# Swaps in a minibinder against SufE

The target was cysteine desulfuration protein SufE from Chitinophagaceae.

Target sequence: MHLNKVQDKIIEEFESIIDQVKGKFRYFRHFAKLGTSLPETTTVERTDDKMIKLTRSKVWLDAAYKDGKVYYAGDSDSSIIKGILMLYIKVFSGRTPKEIIDSDVYFTHEISLHNYLPPDRRSELSSVLQRMRAFAARFKISNLNADDSNVSLAV

Starting binder sequence: MERTEELTFPADLDRDGEIETVTAWVTFEDGDMTLRLLSDNGTEQNYTAEDFGLSADDVADIDEELSEEEGKLTLRVALEMLGFDRQISGLQ

All structures and outcomes here were computed predictions, with no confirmation by experiment.

## L to V at position 73, E to G at position 80

Predicted affinity fell with this pair of swaps. In the parent, the best design so far, binder L73 rested against target K33, and binder E80 hydrogen-bonded to target R56, S78, S79 and I80. The new design could not be placed reliably on the target, and neither swap was kept.

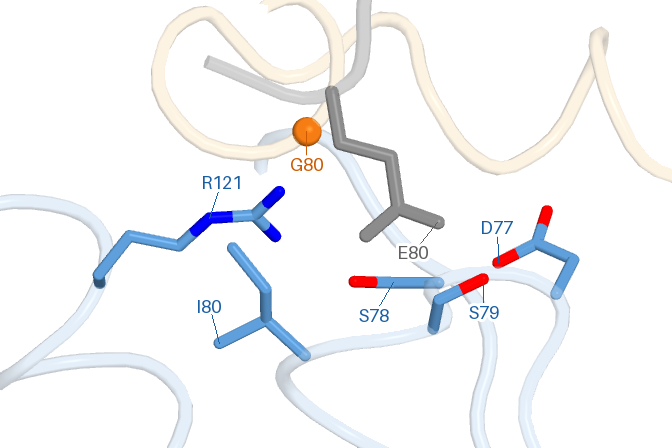
E to G at position 80, with the old side chain gray, the new residue orange, and target D77, S78, S79, I80 and R121 blue. Throughout, dashed lines are the polar contacts of just the one model drawn; the discussion ignores those that don't recur across predictions.

## E to Q at position 70, E to H at position 80

These swaps were expected to reduce affinity greatly. Binder E70 had formed salt bridges with target R29 and K33, which neutral glutamine cannot do, and histidine was probably a poor substitute in the hydrogen bonds of binder E80. No dependable binding mode emerged, so the parent stayed.

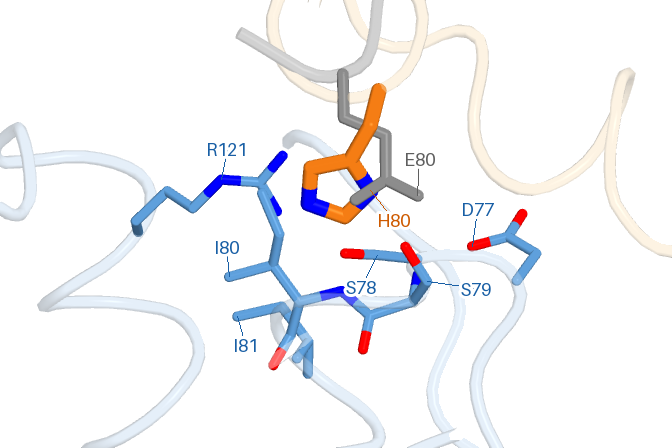
E to H at position 80, overlaid on the parent's pose near target S78, S79, I80 and R121.

## E to N at position 68, R to V at position 86

Predicted affinity held about level. Binder position 68 made no lasting target contact with either side chain. Binder V86 lost the hydrogen bond that arginine had made to the backbone of target R56, so that bond seemed dispensable in this setting. The swaps were not carried forward.

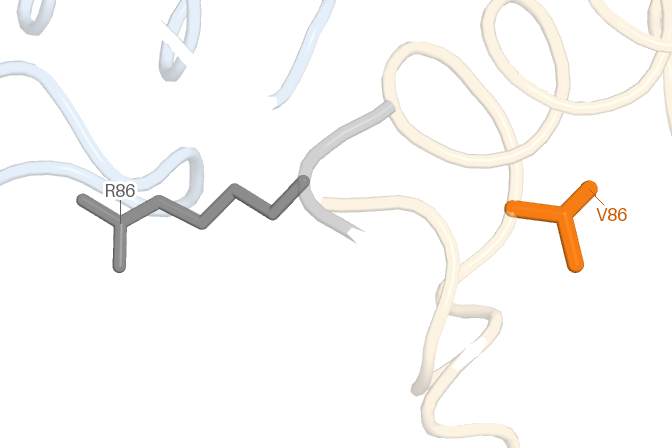
R to V at position 86, with the parent overlaid on the new pose.

## E to T at position 80

With this swap alone, predicted affinity fell sharply, and the parent was retained. The binder's placement became uncertain. Glutamate had reached the backbone of target S79 and I80 at the start of a helix, a site that generally suits a negative charge. Threonine, shorter and neutral, probably could not fill that role.

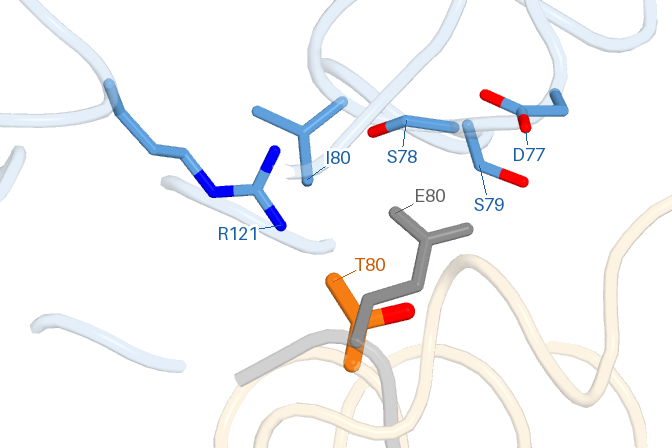
E to T at position 80, beside target D77, S78, S79, I80 and R121.

## L to S at position 73, R to K at position 76

Together, these swaps were expected to reduce affinity, and both were dropped. Binder L73 had leaned on target K33, while binder R76 hydrogen-bonded to the backbone of target D77. Serine offers less nonpolar surface than leucine, but the modelled complex was too uncertain to show what either new residue did.

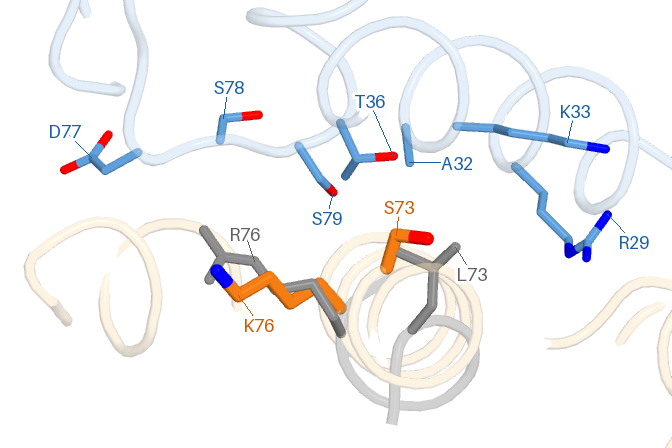
L to S at position 73 and R to K at position 76, with target A32, K33, T36, D77 and S79.

## Q to E at position 87

Predicted affinity rose sharply, and this design became the parent. Neither residue at this loop position held a steady contact with the target, so direct contacts did not explain the gain. Elsewhere, binder F52 and L54 settled against target F25, and L54 also met target R26, while binder D58 let go of F25. The added negative charge may have suited this largely basic face of the target.

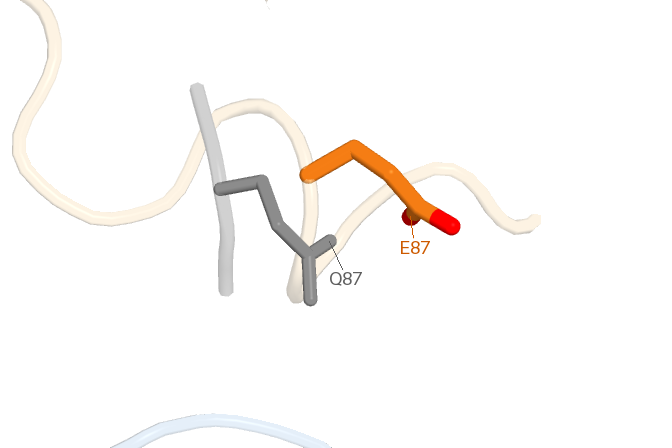
Q to E at position 87 of the binder.

## R to K at position 76

Made in the new parent, this swap was expected to reduce affinity and was not kept. Arginine had only grazed target D77 and S79, whereas lysine hydrogen-bonded to the D77 backbone and lay against S79. Losses elsewhere may have outweighed this, including the salt bridge from binder E70 to target R29 and the contact of binder F52 with target F25.

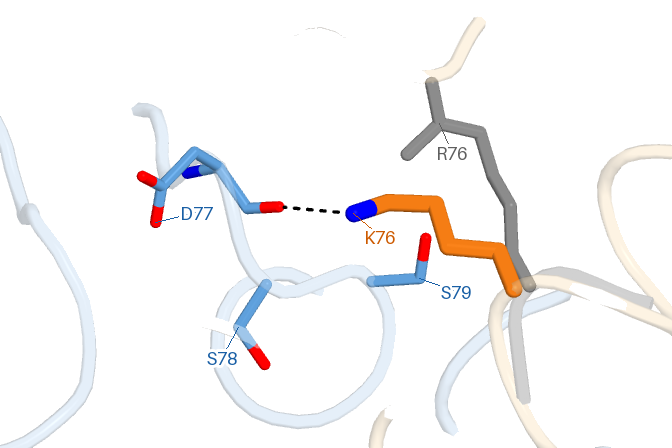
R to K at position 76, near target D77, S78 and S79.

## L to F at position 73, D to G at position 85

Predicted affinity fell steeply, leaving the parent in place. Binder F73 touched target A32, K33 and T36, as leucine had. Binder G85, however, lost aspartate's salt bridges to target R56 and R121. That loss was the likelier cause, although the swap was not tested alone.

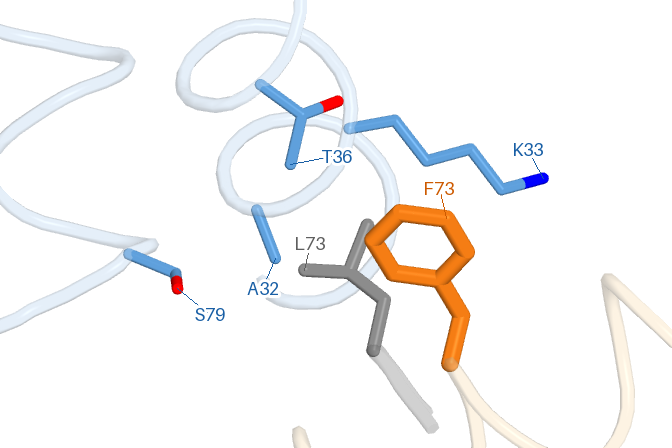
L to F at position 73, with target A32, K33, T36 and S79.

## V to I at position 77

This swap was expected to reduce affinity greatly and was discarded. Like valine, isoleucine sat against target F25, F28 and R29, but neighbouring binder T74 lost its hydrogen bond and packing with R29. The extra carbon may have crowded an already snug site.

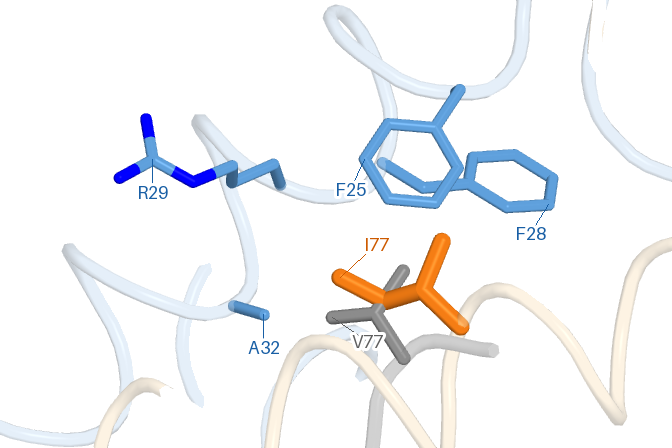
V to I at position 77, among target F25, F28, R29 and A32.

## R to D at position 86

Predicted affinity fell with this charge reversal, so the parent stayed. Binder R86 had hydrogen-bonded to the backbone of target T55 and lain against target R56. Aspartate gave up those contacts and brought a negative charge close to target D77, which probably repelled it.

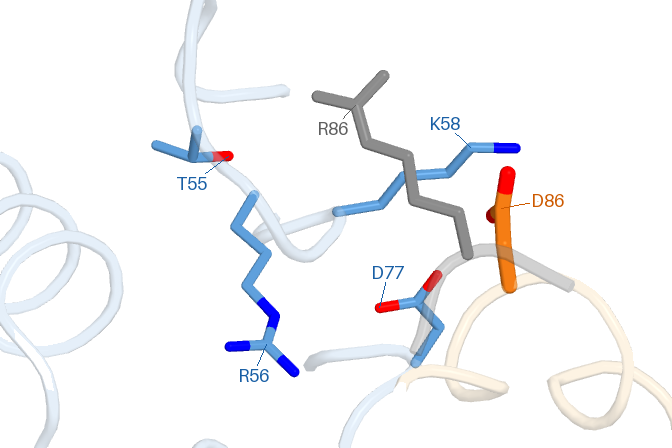
R to D at position 86, near target T55, R56, K58 and D77.

## L to F at position 73, R to K at position 76

The combination was expected to reduce affinity and was set aside. Binder F73 still met target A32 and K33 but no longer T36, and binder K76 only brushed target D77 and S79, as arginine had. Binder F52 and L54 also left target F25. Since the lysine swap alone had been unfavourable, phenylalanine's share was unclear.

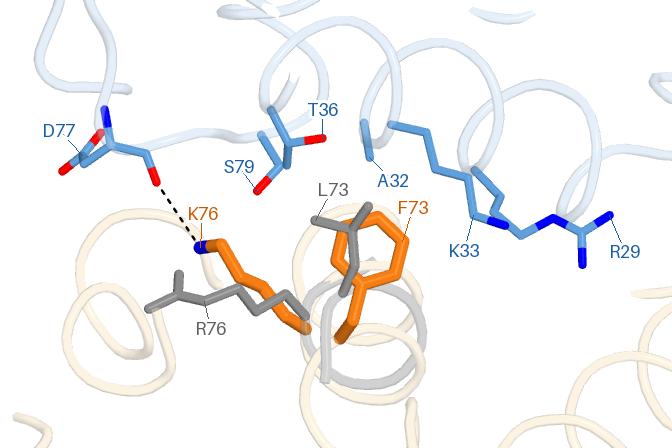
L to F at position 73 and R to K at position 76, with target A32, K33, T36, D77 and S79.

## D to E at position 61, A to L at position 78

These swaps were expected to enhance affinity, and both joined E87 in the parent. Binder E61 kept the salt bridge to target R26 and, being longer, also reached target R29. Binder L78 touched target F25, as alanine had, but offered more nonpolar surface. Either swap, or both, could have supplied the gain.

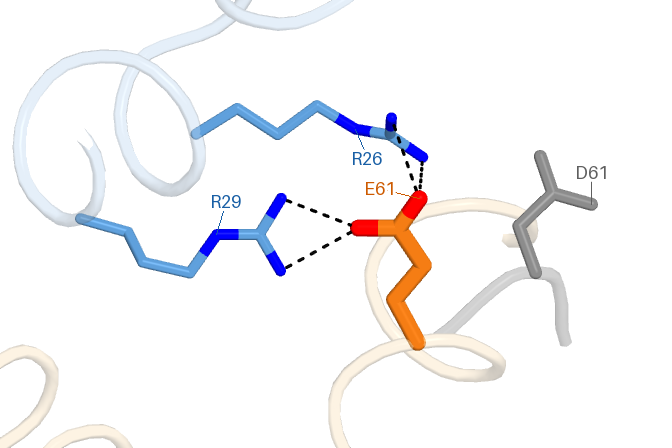
D to E at position 61 near target R26 and R29, with the previous parent overlaid on the new pose.

## V to Q at position 77

Predicted affinity fell far below that of the updated parent, which was retained. Valine had nestled against target F25, F28 and R29, whereas the glutamine design had no trustworthy placement. A longer, polar side chain probably fitted this aromatic patch poorly, consistent with the size limit suggested by isoleucine.

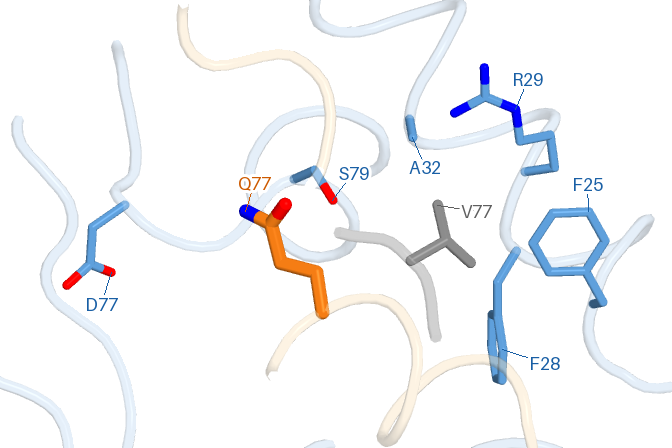
V to Q at position 77, with target F25, F28, R29 and A32.

## L to D at position 73, M to L at position 81

A large fall in predicted affinity followed, and neither swap was kept. Binder D73 lost leucine's packing against target A32 and K33. Binder L81 reached only target F28, where flexible methionine had also covered K24 and F25. Thinner nonpolar contact at either position could have been responsible.

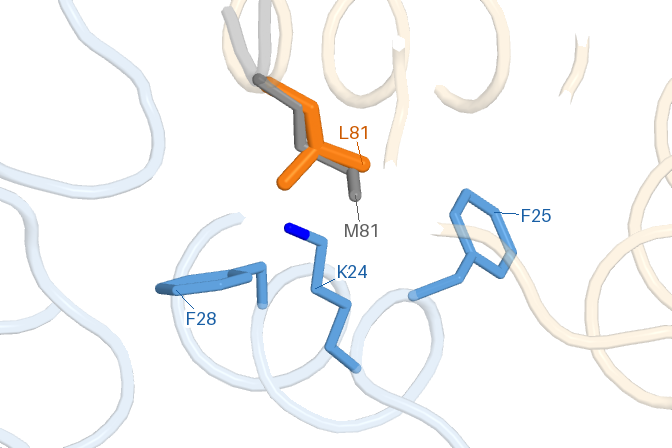
M to L at position 81, beside target K24, F25 and F28.

## G to I at position 83

This loop swap was expected to reduce affinity and was dropped. Glycine had skimmed target R56, and isoleucine merely skimmed target R121. The binder shifted, bringing its F84 against target F28 and I80 but breaking the salt bridge from its D85 to target R56. Glycine may have allowed a loop shape that isoleucine disfavoured.

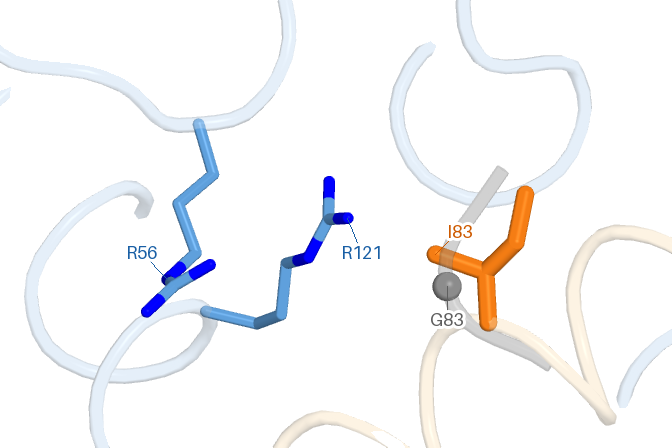
G to I at position 83, near target R56 and R121.

## R to V at position 86

Predicted affinity fell, and the parent stood. Binder R86 had hydrogen-bonded to the backbone of target T55 and R56 and rested on target K58, while valine only grazed target D77. The same swap had been tolerated in the starting design alongside E to N at position 68, perhaps because arginine was less engaged there.

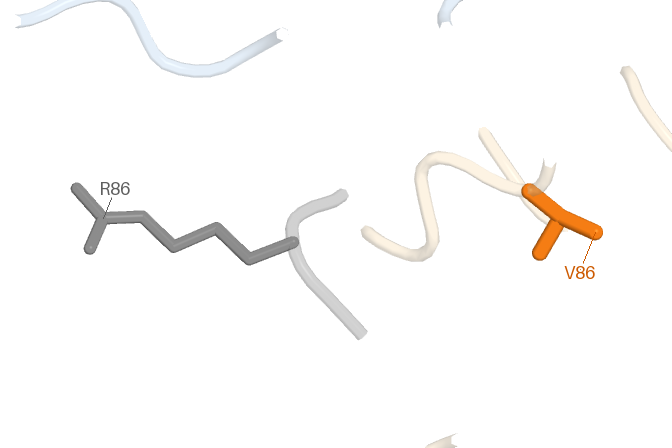
R to V at position 86, with the parent superimposed on the new pose.

## The resulting design

The best design carried D to E at position 61, A to L at position 78 and Q to E at position 87. Its predicted affinity was far above that of the start, and its interface was modelled with confidence.

Final binder sequence: MERTEELTFPADLDRDGEIETVTAWVTFEDGDMTLRLLSDNGTEQNYTAEDFGLSADDVAEIDEELSEEEGKLTLRVLLEMLGFDREISGLQ

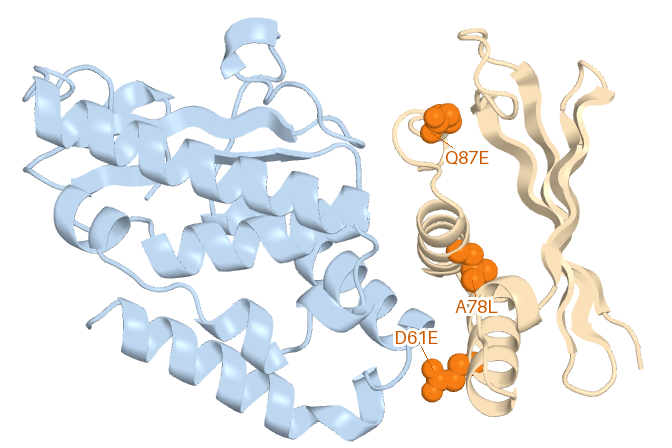
The final complex, with the target pale blue, the binder pale orange and the side chains that differ from the start as orange spheres.

## What the predictions favoured against SufE

The predictions favoured nonpolar cover over target F25, supplied by binder L54, I62, T74, V77, L78 and M81, with V77 and M81 also reaching target F28. Position 77 preferred compact valine to either larger residue tried. Leucine at 73 and methionine at 81 appeared worth keeping, although both were changed only alongside other swaps.

Around that patch, acidic binder residues met basic target residues. Binder D58, E61 and E65 paired with target R26 or R29, and binder D85 with target R56 and R121. Binder E80 anchored target S78 to I80, and every design replacing it lost a reliable placement. Glutamate at binder position 87 was strongly favoured despite lacking a steady contact.

Negative charge did not suit every position: near target D77, the predictions preferred arginine at binder positions 76 and 86. They argued against an acid at 86, added bulk at 77 or 83, and removal of the carboxylate at 80 and probably at 85.